# Supplementary note: stepwise substitutions in a nanobody against a ParB/Sulfiredoxin domain-containing protein

## Target, starting design and binding mode

The target is a ParB/Sulfiredoxin domain-containing protein, possibly one domain of a longer chain. The binder is a nanobody of 125 residues. All structures and binding outcomes below are computed, not measured.

Target sequence: MGKTYSVDALLDLTRNTPVVDFDLKRVTWMIDDDYDVKRMRAADISVPIIVTQLPTGEWVTLDGYHRVIKAAWQEKRKTIPAKIVTPQMLKTL

Starting design: QVQLVESGGGSVQAGGSLRLSCVASGDISKFWNVGWFRQAPGKEREGVAALLVQFGLTYYADSVKGRFTVSLDNAKNTVYLQMNSLKPEDTALYYCAADKRPISGSLYESDYRYWGQGTQVTVSA

Residues are numbered sequentially along each chain, not by an antibody scheme.

In the predicted complex, the binder's CDR2 lies along the target's N-terminal segment. Binder F55 sits among target residues T52, L54, V60, L62 and L90, while binder G56 and T58 form backbone hydrogen bonds with target Y5, and T58 also with V7. Binder L57 rests against Y5, S6, V7 and L10 of the target. Framework residue K65 forms a salt bridge with target D8.

CDR3 covers a second, more polar area. Binder R101 and R113 face the acidic target loop containing D32 and D34, Y108 and D111 lie by target R39, and I103 meets target Y65. Binder S104 hydrogen-bonds to the backbone of target L62 and D63.

Each step applies one or two substitutions to the working design, which is replaced only when a variant is predicted to bind better.

## Step 1: P102→F/R113→A

If P102→F/R113→A is applied to the binder, binding is predicted to go down, and the starting design remains the working design. Both positions are in CDR3. P102 touches target M30, and R113 forms salt bridges with target D32 and D34. The variant has no reliably modelled placement, so its new contacts cannot be read. Alanine removes a positive charge facing two acids, which may contribute, but the pair does not show which substitution matters.

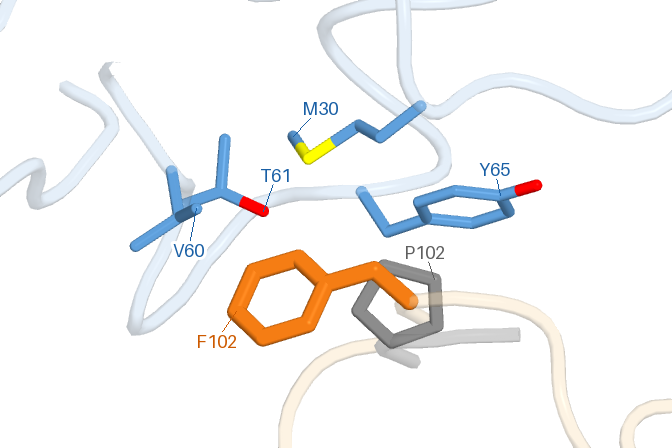
Close-up of P102→F, with the old side chain in gray, the new one in orange and target residues M30, V60, T61 and Y65 in blue. These views use one predicted model apiece and draw its polar contacts as dashes; only those that persist from model to model count as bonds in the text.

## Step 2: G56→L

Variant G56→L; computed verdict: neutral for binding. The working design is unchanged. G56, in CDR2, has no side chain and meets target Y5 through paired backbone hydrogen bonds. Leucine keeps these and adds contacts with target G2, K3 and T4, while S104 elsewhere in the binder loses its hydrogen bond to the backbone of target L62. The added nonpolar surface perhaps gains little beside a lysine and a threonine.

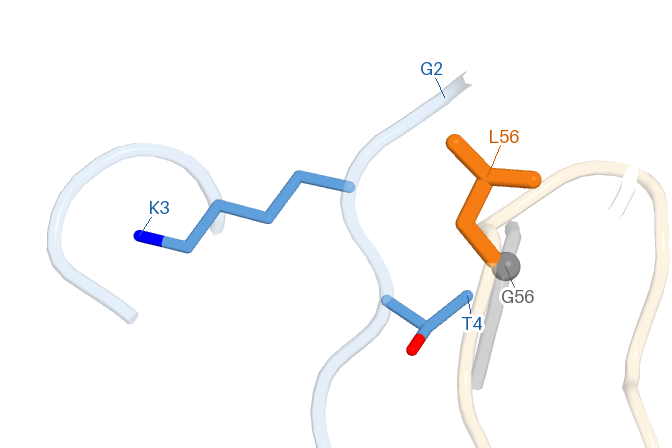
Close-up of G56→L with target residues G2, K3 and T4.

## Step 3: T58→V/Y108→W

There is reason to expect, from the computed ranking, that T58→V/Y108→W makes binding to the target stronger, so this variant becomes the working design. In CDR2, T58 touches target T4, shares backbone hydrogen bonds with target Y5 and V7, and adds a side-chain hydrogen bond to the backbone of Y5. Valine gives up only that last bond. In CDR3, tryptophan keeps tyrosine's contact with target R39. Nearby, binder Y60 now meets target S6 and the backbone of V70 bonds to target T4. Valine's less polar side chain may suit this spot, though the two substitutions are not separated here.

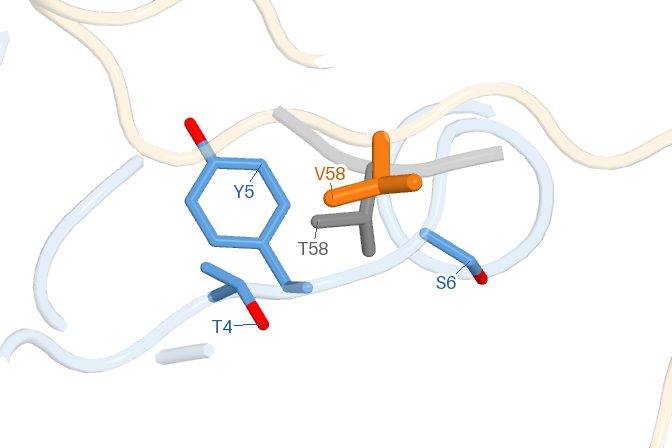
Close-up of T58→V with target residues T4, Y5 and S6.

## Step 4: L57→F

The L57→F variant is thought, on the model's evidence, to leave this binder less able to bind the target. The working design stays. L57, in CDR2, lies against target Y5, V7, L10 and L62. Phenylalanine keeps Y5 and L10, trades V7 and L62 for L90 and L93, and coincides with the loss of the neighboring F55's contact with target L54. The larger, flat ring probably fits this nonpolar pocket less well than leucine does.

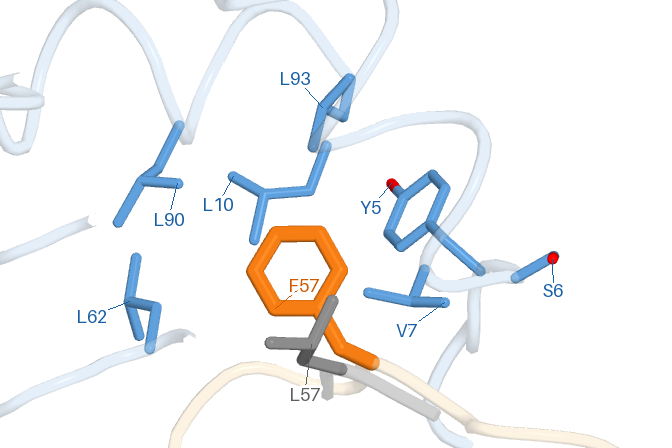
Close-up of L57→F with target residues Y5, S6, V7, L10, L62, L90 and L93.

## Step 5: S104→D

If S104→D is applied to the binder, binding is predicted to go up, and the variant becomes the working design. In the preceding working design, S104 of CDR3 hydrogen-bonds to target T61 and to the backbone of target Y65, and touches T61, L62 and D63. Aspartate keeps all of this, adds a hydrogen bond to the backbone of G64, and reaches the side of Y65. It also places a negative charge near target D63. The longer, more strongly hydrogen-bonding side chain may outweigh that repulsion.

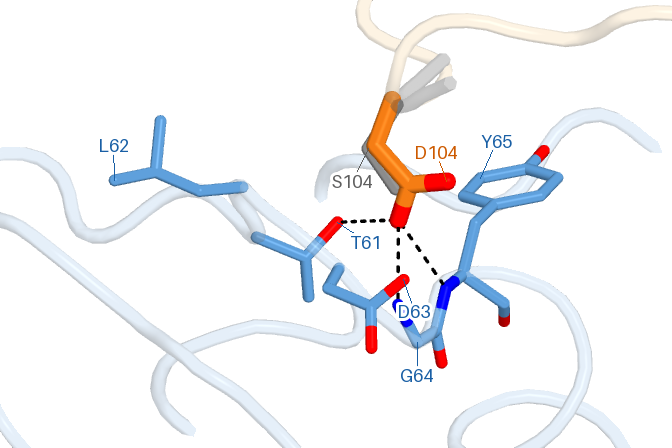
Close-up of S104→D with target residues T61, L62, D63, G64 and Y65.

## Step 6: L51→V/D104→Y

Variant L51→V/D104→Y; computed verdict: strongly destabilizing for binding. The working design is kept. L51, in CDR2, makes only marginal contact with target T4, and valine makes none that lasts. At 104, tyrosine retains contact with target Y65 but loses every hydrogen bond that aspartate makes to T61, G64 and Y65. Binder L52, R101 and P102 also lose contacts. The lost hydrogen bonds are a likely cause, although L51→V is not tested alone.

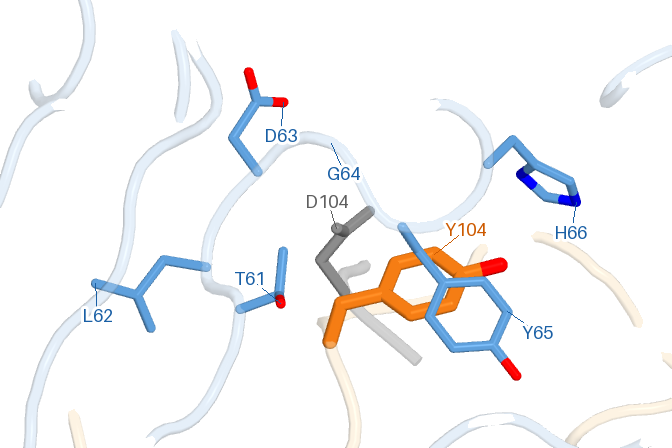
Close-up of D104→Y with target residues T61, L62, D63, G64, Y65 and H66.

## Step 7: P102→Y

There is reason to expect, within the model, that P102→Y makes binding to the target neither stronger nor weaker, so the working design does not change. P102, in CDR3, rests on target W29 and M30. Tyrosine keeps M30, leaves W29, and adds V60 and T61 along with a hydrogen bond to the backbone of T61. In exchange, binder W32 loses target V60 and binder L52 loses target L62. New contacts and lost ones may simply offset each other.

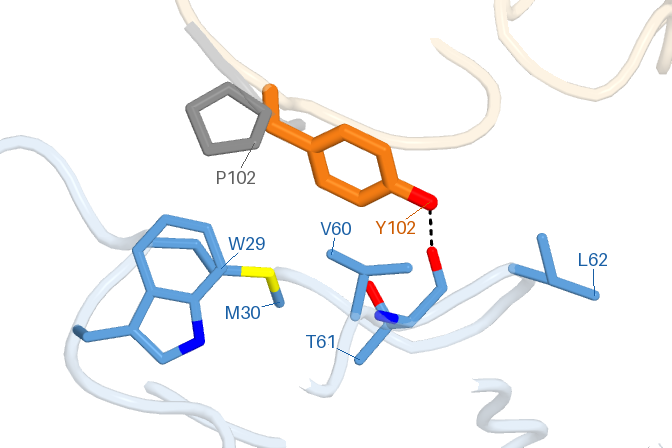
Close-up of P102→Y with target residues W29, M30, V60, T61 and L62.

## Step 8: I103→P

The I103→P variant is thought, by prediction, to leave this binder far less able to bind the target. The working design stands. I103, in CDR3, touches target Y65, and so does the proline that replaces it. Binder D104 even gains a hydrogen bond to the backbone of target D63. The contacts therefore do not explain so large a loss. Proline's ring restricts the backbone, which may disfavor the loop shape needed here, but that remains an inference.

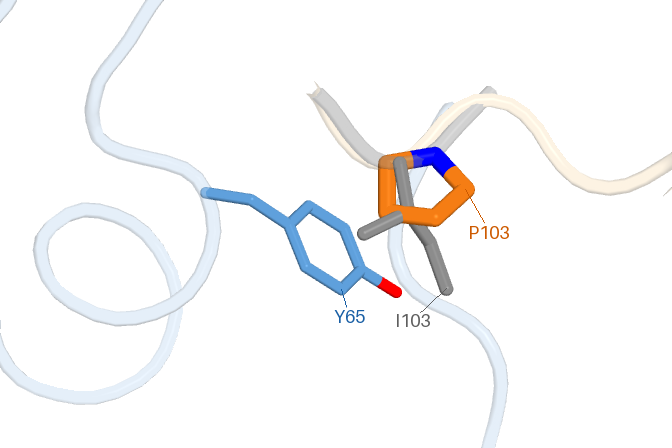
Close-up of I103→P with target residue Y65.

## Step 9: G56→A

If G56→A is applied to the binder, binding is predicted to stay flat, and the working design is retained. Alanine preserves the backbone hydrogen bonds between this CDR2 position and target Y5, and its small side chain reaches target T4. Meanwhile, binder F55 loses its backbone hydrogen bond to Y5, and L57 loses contact with V7. One methyl group is a small change, and these modest exchanges seem to balance.

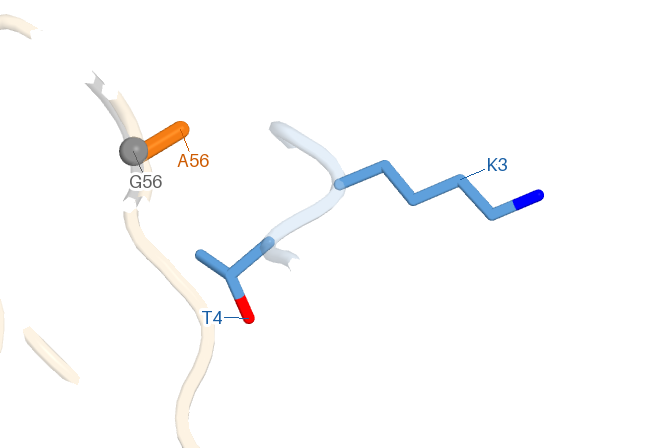
Close-up of G56→A with target residues K3 and T4.

## Step 10: V58→T

Variant V58→T; computed verdict: strongly destabilizing for binding. The working design is unchanged. This substitution restores the original threonine in CDR2 and, with it, the side-chain hydrogen bond to the backbone of target Y5. Contact with target T4 and the backbone bonds to Y5 and V7 persist. What disappears is nearby: Y60's contact with target S6 and the backbone hydrogen bond from V70 to target T4. A nonpolar side chain seems preferred here even at the cost of one hydrogen bond.

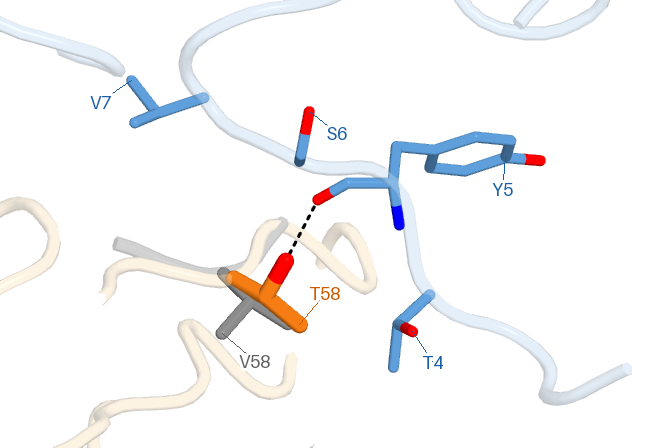
Close-up of V58→T with target residues T4, Y5, S6 and V7.

## Step 11: V58→T/W108→Y

There is reason to expect, from the computed ranking, that V58→T/W108→Y makes binding to the target weaker, so the working design remains. Threonine at 58 brings the same changes as in the previous step, including the lost Y60 and V70 contacts. In CDR3, tyrosine touches target R39, as tryptophan does. The predicted loss is plain rather than large, so the tyrosine does not deepen the harm seen with threonine alone. The valine-to-threonine change is the likelier source of the loss.

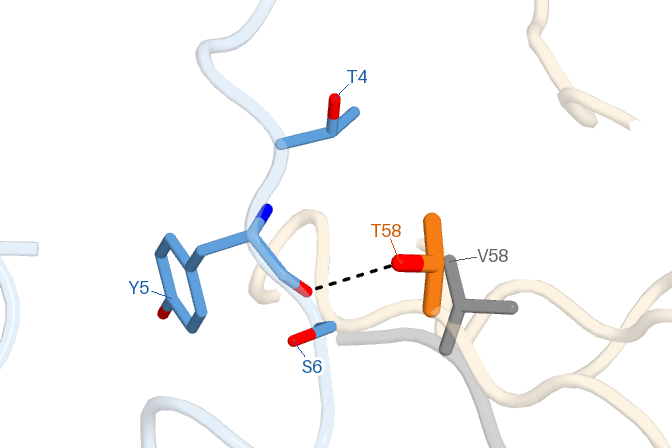
Close-up of V58→T, from the paired variant, with target residues T4, Y5 and S6.

## Step 12: D111→F

The D111→F variant is thought, in this computation, to leave this binder better able to bind the target, and it becomes the working design. D111, in CDR3, forms a salt bridge with target R39. Phenylalanine gives that up and has no lasting contact of its own. Instead, binder W108 gains target D34, Y35 and D36, while F55 loses L54 and P102 loses M30. Removing a negative charge near the target's acidic loop may ease repulsion there.

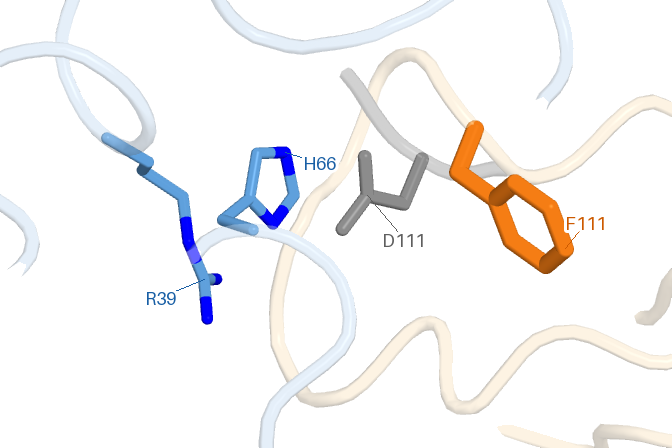
Close-up of D111→F with target residues R39 and H66.

## Step 13: R101→S

If R101→S is applied to the binder, binding is predicted to go down sharply, and the working design is kept. R101, in CDR3, forms salt bridges with target D32 and D34. Serine has no steady contact with the target. Binder F111 picks up Y35 and Y65, but D104 loses its hydrogen bond to T61 and W108 loses D34. Losing the positive charge opposite two acids is the likely main reason.

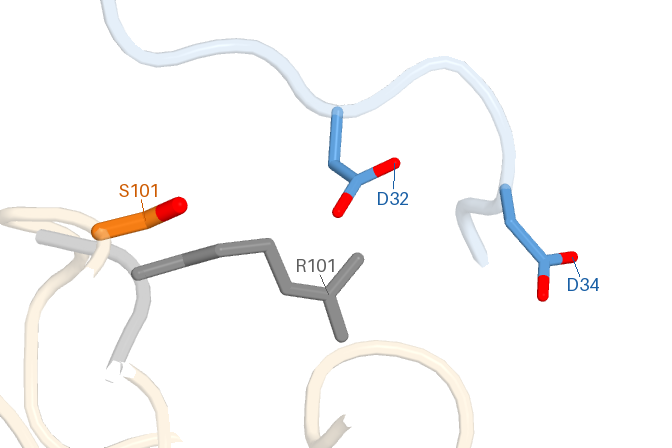
Close-up of R101→S with target residues D32 and D34.

## Step 14: W32→F/L107→E

Variant W32→F/L107→E; computed verdict: strongly destabilizing for binding. The working design stays. In CDR1, W32 touches target L54 and V60, and the smaller phenylalanine keeps only V60. In CDR3, L107 is at the edge of target R39, whereas glutamate contacts Y65 and H66 and hydrogen-bonds to H66. The whole binder shifts, and R101 loses its salt bridge with target D34. A new negative charge near an acidic surface may be unfavorable, but the pair leaves the cause unresolved.

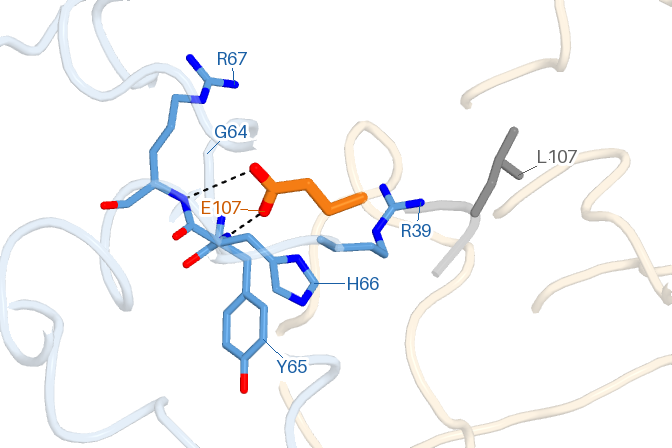
Close-up of L107→E, with the old binder laid onto the new pose, and target residues R39, G64, Y65, H66 and R67.

## Step 15: R101→H/W108→Q

There is reason to expect, by prediction, that R101→H/W108→Q makes binding to the target much weaker, so the working design is unchanged. Both positions are in CDR3. R101 pairs with target D32 and D34, and W108 spans D34, Y35, D36, R39, Y65 and H66. The variant's placement is too uncertain to read its contacts. Glutamine lacks tryptophan's broad aromatic surface and histidine is less reliably charged than arginine, so either change could contribute.

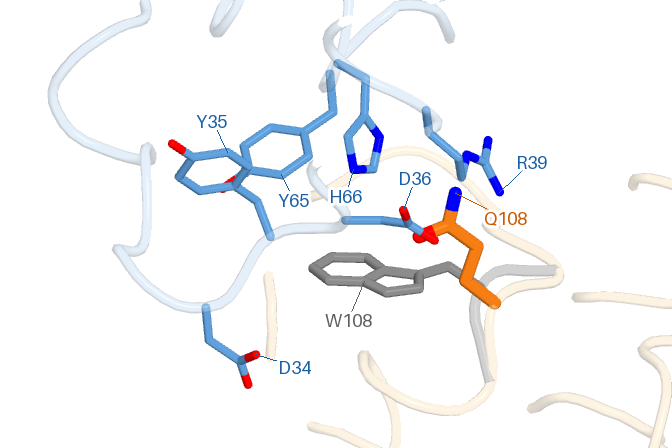
Close-up of W108→Q, with the variant laid onto the earlier design's pose, and target residues D34, Y35, D36, R39, Y65 and H66.

## Step 16: Q54→E/Y59→F

The Q54→E/Y59→F variant is thought, on the model's evidence, to leave this binder better able to bind the target, and it becomes the working design. Both positions are in CDR2. Q54 has no steady contact, and glutamate only grazes target L54 and P55. Y59 touches V7 and hydrogen-bonds to the backbone of L62. Phenylalanine drops that bond, keeps V7 and adds R39. In CDR3, the backbone of G105 bonds to target R39 and W108 hydrogen-bonds to D34, while W32 and L52 each lose a contact. A less polar ring may suit V7, but the credit cannot be divided.

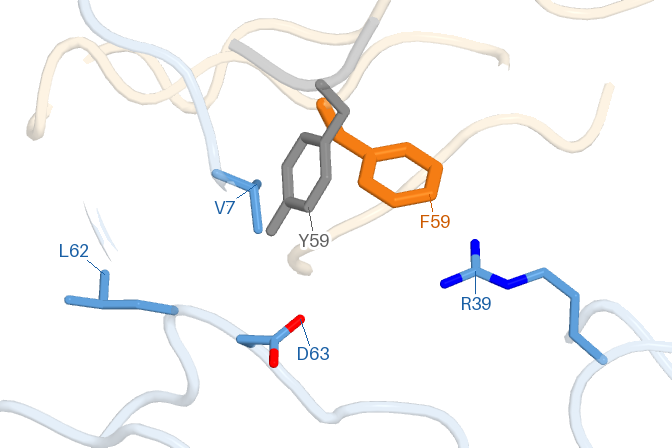
Close-up of Y59→F with target residues V7, R39, L62 and D63.

## Step 17: I103→V/F111→M

If I103→V/F111→M is applied to the binder, binding is predicted to stay flat, and the working design is retained. Both positions are in CDR3. The shorter valine keeps target Y65 but loses M30. At 111, phenylalanine has only slight contact with target D34, while methionine's backbone hydrogen-bonds to it. Binder W32 regains V60 and L52 regains L62, as F55 loses L54. Both replacements remain nonpolar, which may be why little changes overall.

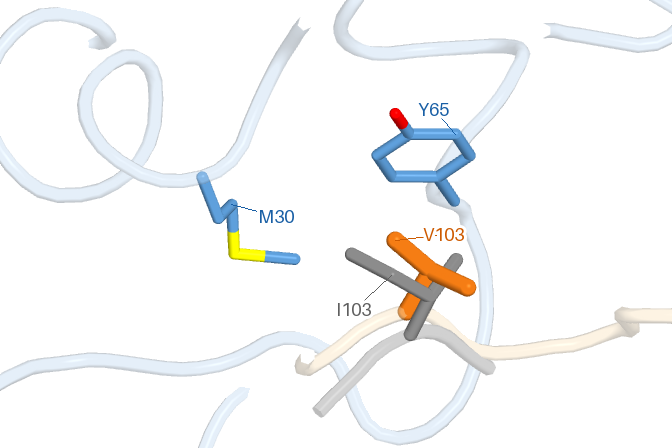
Close-up of I103→V with target residues M30 and Y65.

## Final design

The best design overall is the one from step 16. It carries Q54→E, T58→V, Y59→F, S104→D, Y108→W and D111→F, and is predicted to bind far better than the starting design.

Final design: QVQLVESGGGSVQAGGSLRLSCVASGDISKFWNVGWFRQAPGKEREGVAALLVEFGLVFYADSVKGRFTVSLDNAKNTVYLQMNSLKPEDTALYYCAADKRPIDGSLWESFYRYWGQGTQVTVSA

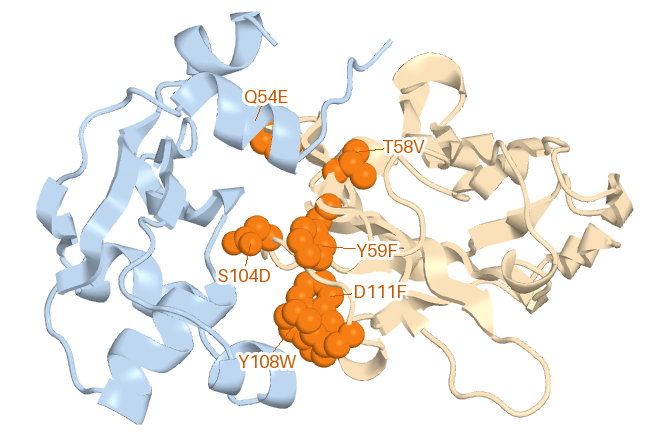
The whole final complex, with the target in pale blue, the binder in pale orange and the side chains that differ from the start as orange spheres.

## What this target wants from a binder

The predictions favor a nonpolar CDR2 against the target's N-terminal segment and a CDR3 whose charges are placed residue by residue. At 57, leucine is preferred to phenylalanine. At 58, valine is preferred to threonine, the clearest sign that an extra hydrogen bond need not help. Position 56 tolerates glycine, alanine or leucine, provided its backbone bonds to target Y5 remain. F55 is central to the modelled contacts but is never varied.

In CDR3, position 101 needs a positive charge facing target D32 and D34; serine is predicted to be very costly. Position 104 favors aspartate, which hydrogen-bonds around T61, G64 and Y65. It is preferred to serine, and tyrosine fares badly in a paired test. Position 103 should avoid proline; isoleucine works, and valine appears tolerable alongside a second change. Position 102 accepts proline or tyrosine.

A negative charge at 111 is best avoided, and phenylalanine serves better. At 108, a broad aromatic side chain is a reasonable choice, although tryptophan's advantage over tyrosine is never isolated. The evidence is also shared, and so weaker, for keeping R113, W32 and L107, and for the benefit of glutamate at 54 and phenylalanine at 59.